# How a nanobody reads a glutamine on a STAS domain helix

The most distinctive feature of this site is a glutamine on a helix of the target, with hydrophobic side chains nearby and acidic ones around the edge. A binder here has to satisfy a polar group, cover greasy surface and answer negative charge, all in a small area. The target is a STAS domain-containing protein from Streptomyces, and the binder is a nanobody, a single antibody domain that makes contact mainly through three loops, CDR1, CDR2 and CDR3.

Structures and outcomes alike are computed here; none has been measured in an experiment.

Target sequence: MFEDSGVFCEIEVRRSGAMTVAVLRGELDLSAAHQVGPVLVRLVDGPGTDLVLDLRQVSFLDCGGIGMLCRVRNQALARQGRLRLVVDSPFLLRTLRVLGLEGPLGVMPGLDRDPARASAEASG

Starting nanobody, the first template: QVQLAESGGGLVQAGGSLRLSCAASGRTPFSNRAGWFRQAPGKERDFVAGINWFREKTYYADSVKGRFTITRDNYKNTLYLQMDSLKPEDTAVYYCKGPYIDEEELTIRSVWGQGTLVTVSS

Predicted starting complex, target first:
Amino acid sequence: MFEDSGVFCEIEVRRSGAMTVAVLRGELDLSAAHQVGPVLVRLVDGPGTDLVLDLRQVSFLDCGGIGMLCRVRNQALARQGRLRLVVDSPFLLRTLRVLGLEGPLGVMPGLDRDPARASAEASG
Amino acid sequence: QVQLAESGGGLVQAGGSLRLSCAASGRTPFSNRAGWFRQAPGKERDFVAGINWFREKTYYADSVKGRFTITRDNYKNTLYLQMDSLKPEDTAVYYCKGPYIDEEELTIRSVWGQGTLVTVSS
Repeated sequence: MFEDSGVFCEIEVRRSGAMTVAVLRGELDLSAAHQVGPVLVRLVDGPGTDLVLDLRQVSFLDCGGIGMLCRVRNQALARQGRLRLVVDSPFLLRTLRVLGLEGPLGVMPGLDRDPARASAEASG
Repeated sequence: QVQLAESGGGLVQAGGSLRLSCAASGRTPFSNRAGWFRQAPGKERDFVAGINWFREKTYYADSVKGRFTITRDNYKNTLYLQMDSLKPEDTAVYYCKGPYIDEEELTIRSVWGQGTLVTVSS
């Protein structure tokens, strides 16, 4: 549970070799996407970056937030990298499924809750 | 760089009211989100109230709901906390919190003010 009921949007980043795990928190609305997007795009600007976004602490996601995720994925692919998502919210998963984005955005199976382990090739 | 300054704290009797202000200076003072926290002696810093003005939503801890009101003045770039029906249990140092984008470290964290003391006497 967030200390602030999830109202703040924060990013915590860890790097391990070529893999980068970014944990996002809070409400990822259009206003947050304008601030979060540039940071995430820079994270995948290096060639071959393997970015995992952990969205399990994201409490709200709208079309602006989804558009930002698509832009980050496109940047990662342009740099010969990839984007994958860790999502366990039934609402967020249903939203992505209805939009046909589970595959394109690399939604990982919910069986592996460790983002570092979830980014291993066996789970991808 | 962003700096936050709280004001409006002081000594007040139980049942009284205070209005706290948080002025933000710098490039992006309140990016649609801000909040108030408090730390009572010997306790952890606790959430009090938050606002996402883009979504027009406010959030309150159960202990202050109905007594405290968070607002924002768009023109003054100032966050307020109106505290009514104050109780001795509300005695604490009150902090405002806003977002901070660290483009060099590629992270988004929070910036805190220095705090303003509110003492509620019985």

Residues are numbered sequentially along each chain as shown, not by an antibody scheme.

The glutamine is the target's Gln35. In the starting model, the binder's Ser31 hydrogen-bonds to it, while Ile101 and Ile108 from CDR3 lie against it. Elsewhere, the binder's Arg33 pairs with the target's Asp29, and its Phe37 and Phe47 cover the loop around the target's Asp4. Each round below starts from the template, the best design so far.

## CDR2 at the start of the helix

Round 1 carries Phe54Ile. The variant is predicted to behave as a compromised binder, so the template stays as it was. Phe54 sits in CDR2, where its ring rests against the target's Asp29, Leu30 and Ser31. With isoleucine there, the model offers no placement reliable enough to read. Isoleucine is still hydrophobic, so a loss of greasy character does not explain the result, and the contacts leave the cause open.

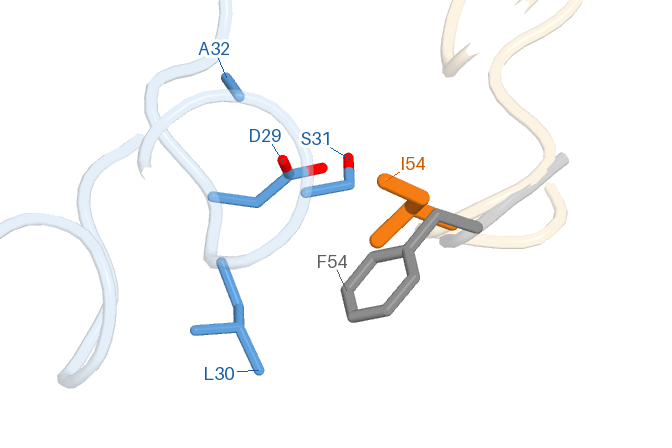
Phe54Ile, with the old side chain in gray, the new one in orange and the target's Asp29, Leu30, Ser31 and Ala32 in blue, the variant being laid onto the earlier design's pose. Dashes in these pictures mark polar contacts in a single prediction; the description keeps to bonds found in a majority of the models.

## Loops around Gln35

Round 2 combines Asn32Ser + Asn52Asp + Ile101Thr. The predicted annotation is affinity-enhancing, and all three mutations enter the template. In CDR1, Asn32 lay against the target's Ser31; Ser32 hydrogen-bonds to Gln35 instead. In CDR2, Asn52 bonded to the target's Glu27 and Asp29, whereas Asp52 bonds to the target's Ser31. In CDR3, Thr101 only grazes Gln35 and Val39, where Ile101 had rested on Gln35. The whole pose also shifts: the binder's Ser31 loses its bond to Gln35, and Arg55 loses its salt bridge with Glu27. With three mutations and a moved binder, the gain cannot be assigned to any one of them.

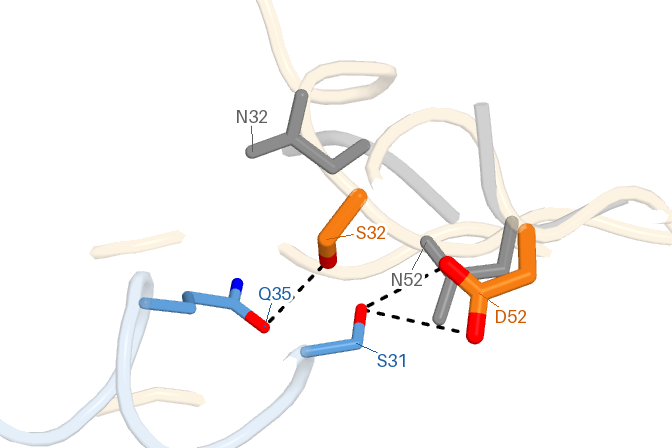
Asn52Asp and Asn32Ser near the target's Ser31 and Gln35, with the old binder laid onto the new pose.

## Charged side chains at the rim

Round 3 carries Arg109Glu. With this mutation, the predicted hold of the binder on the target is about the same, and the template does not change. Arg109, in CDR3, has only marginal contact with the target's Glu10, and so does Glu109. Reversing a charge beside an acid might be expected to hurt, but a side chain this loosely engaged probably has little to lose.

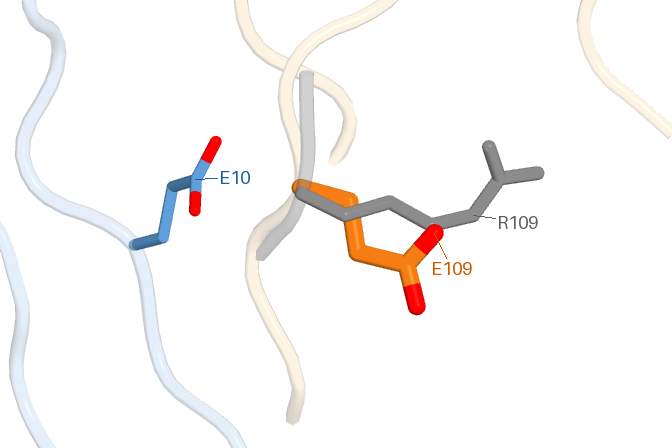
Arg109Glu beside the target's Glu10.

Round 4 carries Arg55Tyr. The model has this variant behaving as a binder roughly equivalent to the template, which is kept. In the shifted pose, Arg55 of CDR2 forms salt bridges with the target's Asp29 and Asp62. Tyr55 gives those up, but it hydrogen-bonds to the backbone of Leu30 and Ser31 and rests against both residues. The likely reading is an even trade, with polar and aromatic contact standing in for charge.

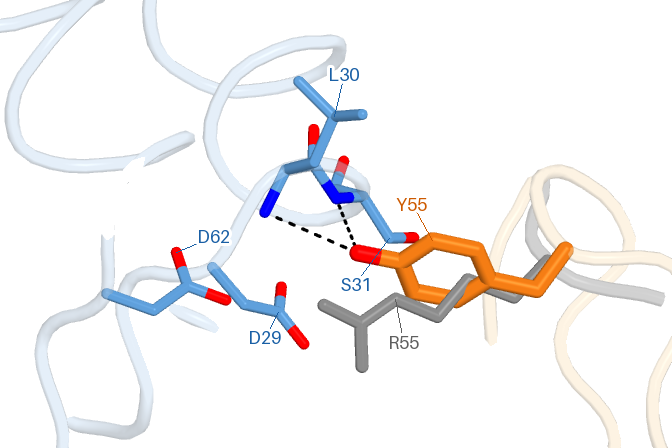
Arg55Tyr with the target's Asp29, Leu30, Ser31 and Asp62.

Round 5 carries Arg33Phe. The predicted annotation is strongly affinity-reducing, and the template stands. Arg33 in CDR1 does two jobs: it lies against the target's Phe2 and Phe8, and it forms a salt bridge with Asp29. Phenylalanine could in principle serve the aromatic neighbors, but it has no charge to offer the aspartate, which probably matters here. The model gives no dependable pose for Phe33, so its actual contacts are unknown.

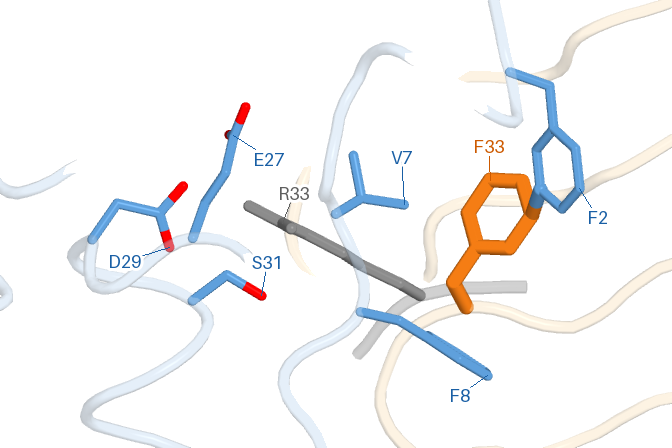
Arg33Phe with the target's Phe2, Val7, Phe8, Glu27, Asp29 and Ser31.

## Hydrophobic contacts along the helix

Round 6 combines Ala34Pro + Phe54Trp + Ile108Phe. With these mutations, the hold on the target is predicted to loosen greatly, and the template is unchanged. Ala34 of CDR1 makes only slight contact with the target's Phe2 and Phe8. Phe54 now covers Leu30, Ser31 and His34. Ile108 of CDR3 is far more deeply involved, lying against Glu10, Ile11, Gln35, Val36 and Val39 while its backbone pairs with that of Ile11. None of the three replacements is placed reliably, so the damage cannot be divided among them.

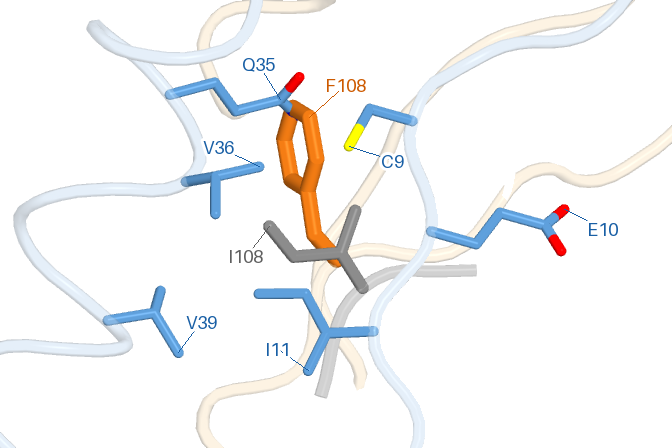
Ile108Phe with the target's Cys9, Glu10, Ile11, Gln35, Val36 and Val39, the variant being laid onto the earlier design's pose.

Round 7 carries Phe54Ile, the mutation from round 1, now in the shifted pose. This time the variant is predicted to behave as an improved binder, and Ile54 joins the template. It touches the same target residues as Phe54 did: Leu30, Ser31 and His34. Elsewhere, the binder's Ser32 comes to rest against the target's Ser31, and Thr101 hydrogen-bonds to Gln35. The contacts at position 54 do not themselves explain the gain. The contrast with round 1 suggests that the value of a side chain here depends on the pose around it.

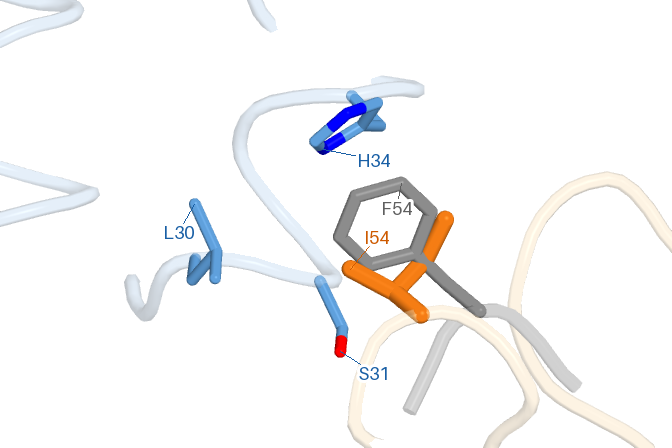
Phe54Ile with the target's Leu30, Ser31 and His34.

Round 8 combines Ile54Tyr + Tyr59Arg + Leu106Tyr. The computed annotation is affinity-reducing, and the template remains in place. Tyr54 keeps the neighbors of Ile54. Arg59, in CDR2, lies against the target's Phe2, where Tyr59 had only brushed Phe2 and Glu3. Tyr106, in CDR3, keeps Leu106's contacts with Val39, Arg42 and Leu43 and adds Val13. Local contact is therefore kept or extended, yet Lys97 loses its hydrogen bond to the backbone of the target's Gly6, and Ser32 and Phe37 each lose a contact. The combination does not show which mutation is responsible.

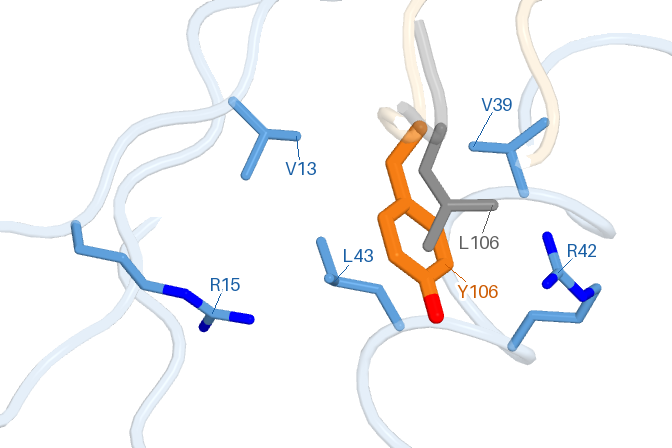
Leu106Tyr with the target's Val13, Arg15, Val39, Arg42 and Leu43.

Round 9 carries Ile54Tyr alone. With it, the hold on the target is again predicted to loosen, and Ile54 stays in the template. Tyr54 still reaches Leu30, Ser31 and His34, but Thr101 loses its hydrogen bond to Gln35, and Ser32 its contact with the target's Ser31. Tyrosine's added ring and hydroxyl find no new partner, which may be why they bring no benefit. This mutation is therefore costly by itself, though that does not clear the other two in round 8.

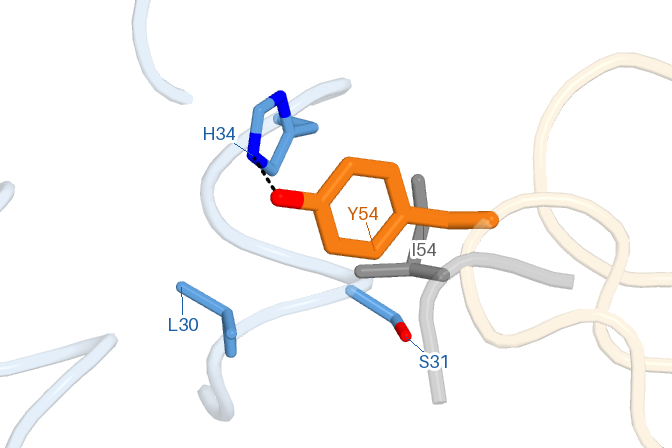
Ile54Tyr with the target's Leu30, Ser31 and His34.

## CDR1 and CDR3 between Phe8 and Gln35

Round 10 carries Pro99Val. The variant is predicted to behave as an improved binder, and Val99 enters the template. Pro99, in CDR3, rested against the target's Phe8 and Gln35. Val99 keeps its contact with Phe8, and its backbone now hydrogen-bonds to Gln35. Valine lacks the ring that ties proline's side chain to its backbone, which may make that bond easier to form. Ser32 also regains a hydrogen bond to Gln35, and Phe37 moves off Gly6 onto Ser5 and Phe8, while Lys97 loses its bond to the backbone of Gly6.

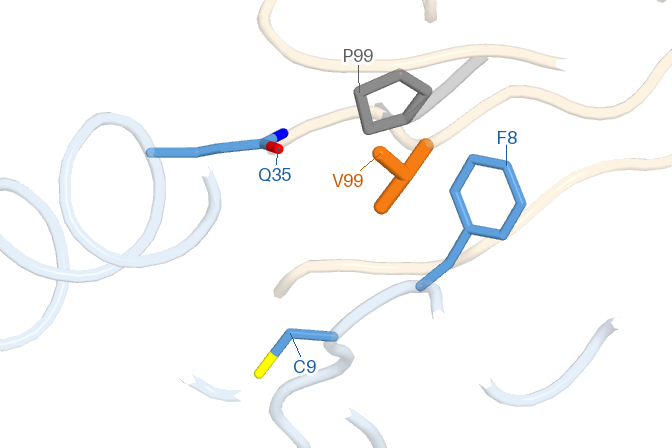
Pro99Val with the target's Phe8, Cys9 and Gln35.

Round 11 carries Ala34Met. The predicted annotation is affinity-enhancing, and Met34 is carried forward. The new side chain touches the target's Phe2 and Phe8 as lightly as alanine did, so direct contact does not account for the gain. The visible change is nearby in CDR1, where the backbones of Phe30 and Ser32 now hydrogen-bond to Gln35. Against that, Thr101 loses its own bond to Gln35, and Ser110 and Trp112 each lose a contact. The larger hydrophobic side chain may help indirectly, by steadying the loop.

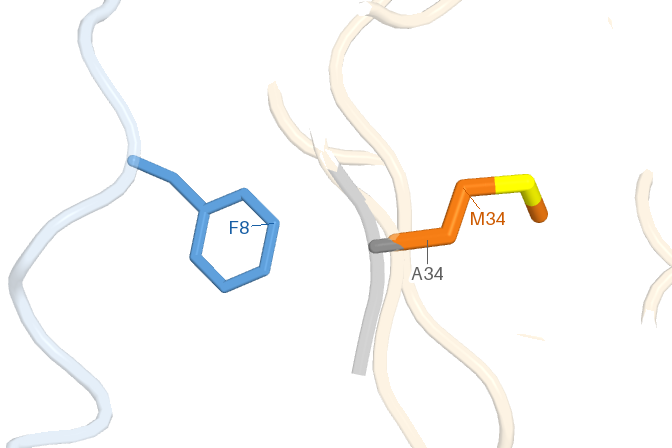
Ala34Met beside the target's Phe8.

Round 12 carries Ser31Arg, a mutation in the binder's CDR1. With it, the hold on the target is predicted to loosen greatly, and the template keeps Ser31. That serine makes only light contact with Gln35, and Arg31 settles on no lasting partner at all. Ser32 loses its backbone bond to Gln35, and Arg109 loses a salt bridge with the target's Glu12. A bulky charged group probably fits poorly where a small neutral one sat.

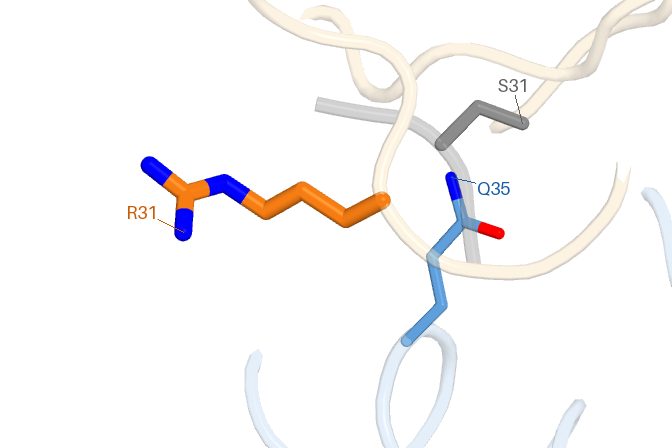
Ser31Arg beside the target's Gln35.

## Ile108 between strand and helix

Round 13 combines Ser31Ile + Thr101Phe + Ile108Met. The variant is predicted to behave as a severely compromised binder, and the template stays. The binder's Ser31 and Thr101 both sit lightly at Gln35, with Thr101 also near Val39, while Ile108 keeps its broad contact with strand and helix. The model places none of the new side chains dependably. All three are hydrophobic, but the round cannot show which of them does harm.

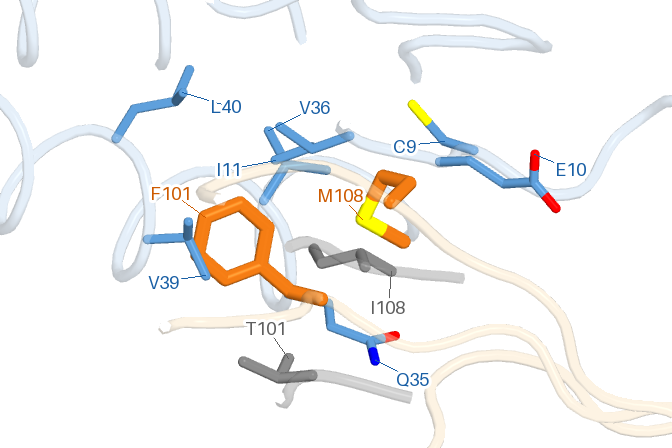
Ile108Met and Thr101Phe with the target's Cys9, Glu10, Ile11, Gln35, Val36, Val39 and Leu40, the variant being laid onto the earlier design's pose.

Round 14 carries Ile108Thr. The computed annotation is strongly affinity-reducing, and Ile108 is retained. Here position 108 is tested alone. Isoleucine sits among the target's Ile11, Val36 and Val39, with Glu10 and Gln35 alongside. Threonine is smaller and more polar, so it probably covers that hydrophobic surface less well, although no reliable pose exists to confirm this.

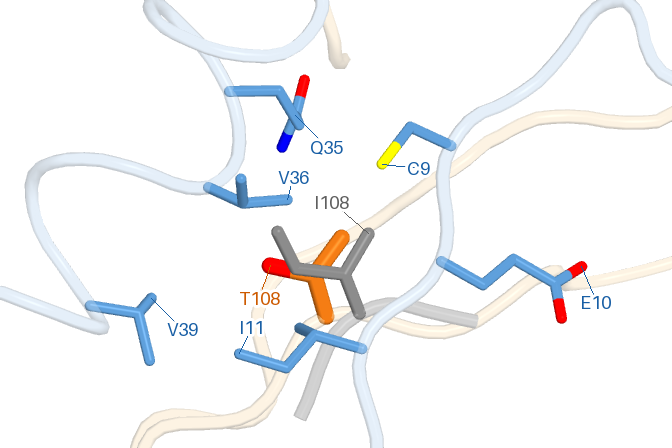
Ile108Thr with the target's Cys9, Glu10, Ile11, Gln35, Val36 and Val39.

## Outer contacts and the Gln35 network

Round 15 carries Tyr59Trp. With this mutation, the hold on the target is predicted to loosen greatly, and Tyr59 stays. Tyr59 rests against the target's Phe2, whereas Trp59 lies against Val7. Arg33 also leaves Phe2, and the backbones of Phe30 and Ser32 lose their bonds to Gln35. Tryptophan is still aromatic, so its greater bulk is the likelier problem.

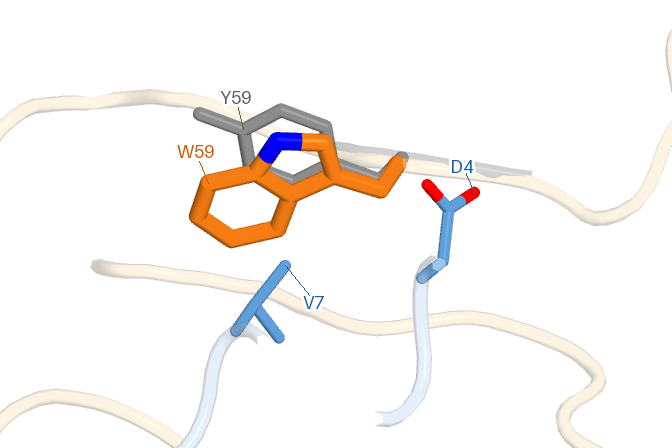
Tyr59Trp with the target's Asp4 and Val7, the old binder being laid onto the new pose.

Round 16 carries Arg109Lys. The variant is predicted to behave as a compromised binder, and the template keeps its arginine. By this stage Arg109 forms a salt bridge with the target's Glu12, unlike in round 3. Lys109 has the same charge but makes only faint contact with Glu10, and the backbones of Phe30 and Val99 lose their bonds to Gln35. Positive charge alone does not seem to be enough here.

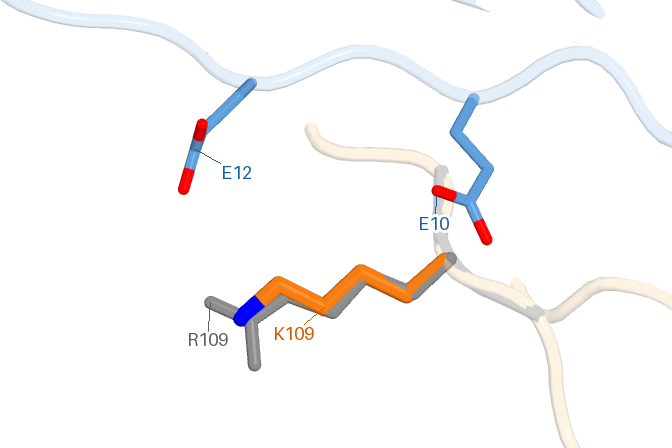
Arg109Lys with the target's Glu10 and Glu12.

Round 17 carries Arg33Ala. The predicted annotation is strongly affinity-reducing, and Arg33 remains. In the template it lies against the target's Phe2, Val7 and Phe8 and pairs with Asp29. Alanine offers neither the length nor the charge for this, and no dependable pose results. As with Arg33Phe, the lost positive charge is a plausible cause.

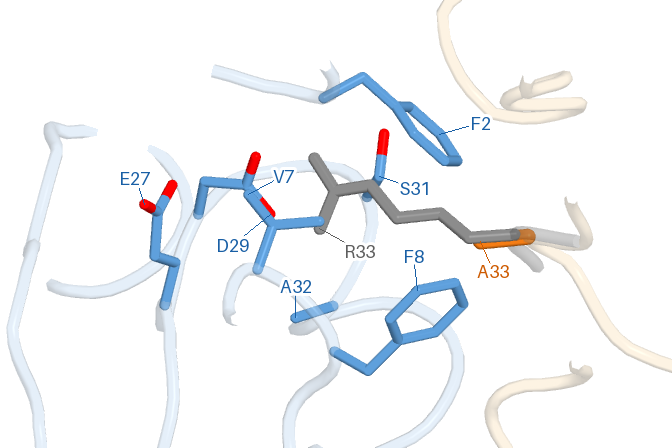
Arg33Ala with the target's Phe2, Val7, Phe8, Glu27, Asp29, Ser31 and Ala32, the variant being laid onto the earlier design's pose.

Round 18 carries Ser32Asp. With it, the hold on the target is predicted to loosen greatly, and the template is unchanged. Ser32 bonds to Gln35 through both backbone and side chain. Asp32 merely skims His34 and Gln35, and the backbone bonds from Phe30 and Val99 to Gln35 disappear too. Serine's small, neutral hydroxyl appears to suit this spot better than a negative charge.

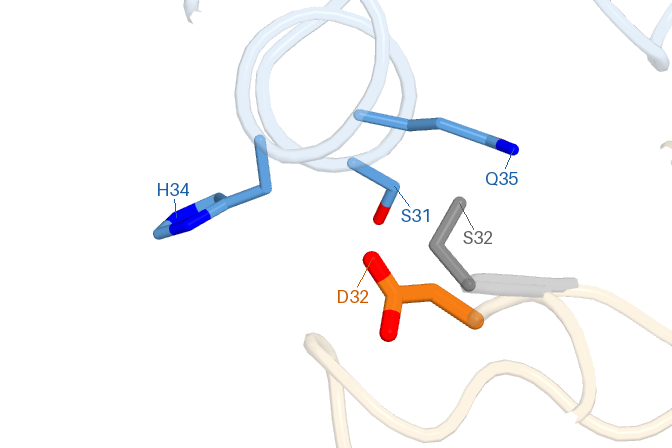
Ser32Asp with the target's Ser31, His34 and Gln35.

## The assembled interface

The best design is the template set in round 11. It carries Asn32Ser, Ala34Met, Asn52Asp, Phe54Ile, Pro99Val and Ile101Thr, and it is predicted to bind far better than the starting nanobody.

Final nanobody: QVQLAESGGGLVQAGGSLRLSCAASGRTPFSSRMGWFRQAPGKERDFVAGIDWIREKTYYADSVKGRFTITRDNYKNTLYLQMDSLKPEDTAVYYCKGVYTDEEELTIRSVWGQGTLVTVSS

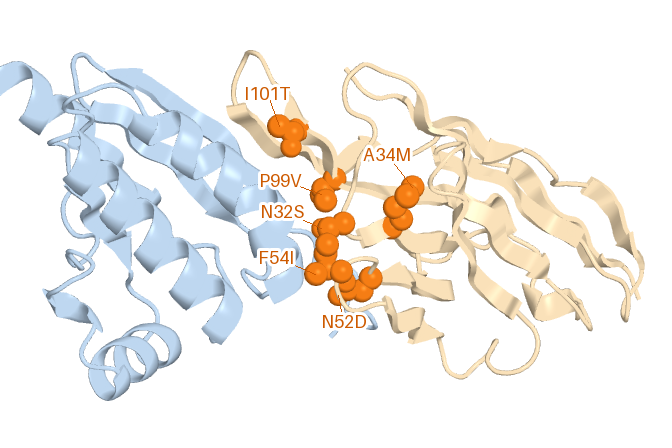
The whole final complex, with the target in pale blue, the binder in pale orange and the side chains that differ from the start shown as orange spheres.

## What this target wants from a binder

Gln35 wants several hydrogen bonds at once. In the final model they come from the backbones of Phe30, Ser32 and Val99 and from the side chain of Ser32. The predictions favor a small, neutral residue at position 32, and they disfavor aspartate there and arginine at neighboring position 31.

The hydrophobic patch formed by Ile11, Val36 and Val39 wants isoleucine at position 108. Threonine fails there alone in the predictions; phenylalanine and methionine fail only in combinations, so the case against them is weaker. At the helix start, position 54 favors isoleucine over phenylalanine or tyrosine in the shifted pose, but not in the original one.

Asp29 wants a positive charge from position 33, where arginine also covers the target's Phe2, Val7 and Phe8; neither phenylalanine nor alanine replaces it. Position 55 is more forgiving, since tyrosine was predicted to match arginine in an earlier template. Position 109 depends on context: glutamate was tolerated while arginine had little contact, but once arginine paired with Glu12, lysine was a poor substitute.

Position 59 favors tyrosine against Phe2 over the bulkier tryptophan. Valine at 99 and methionine at 34 are each favored in single changes, though methionine's benefit seems indirect. Asp52 came in with two other mutations; it bonds to the target's Ser31 but also sits close to the like-charged Asp29, so its own worth is unsettled. Overall, the predictions favor keeping the Gln35 bonds, Arg33 and Ile108 intact, and avoiding added bulk or charge beside them.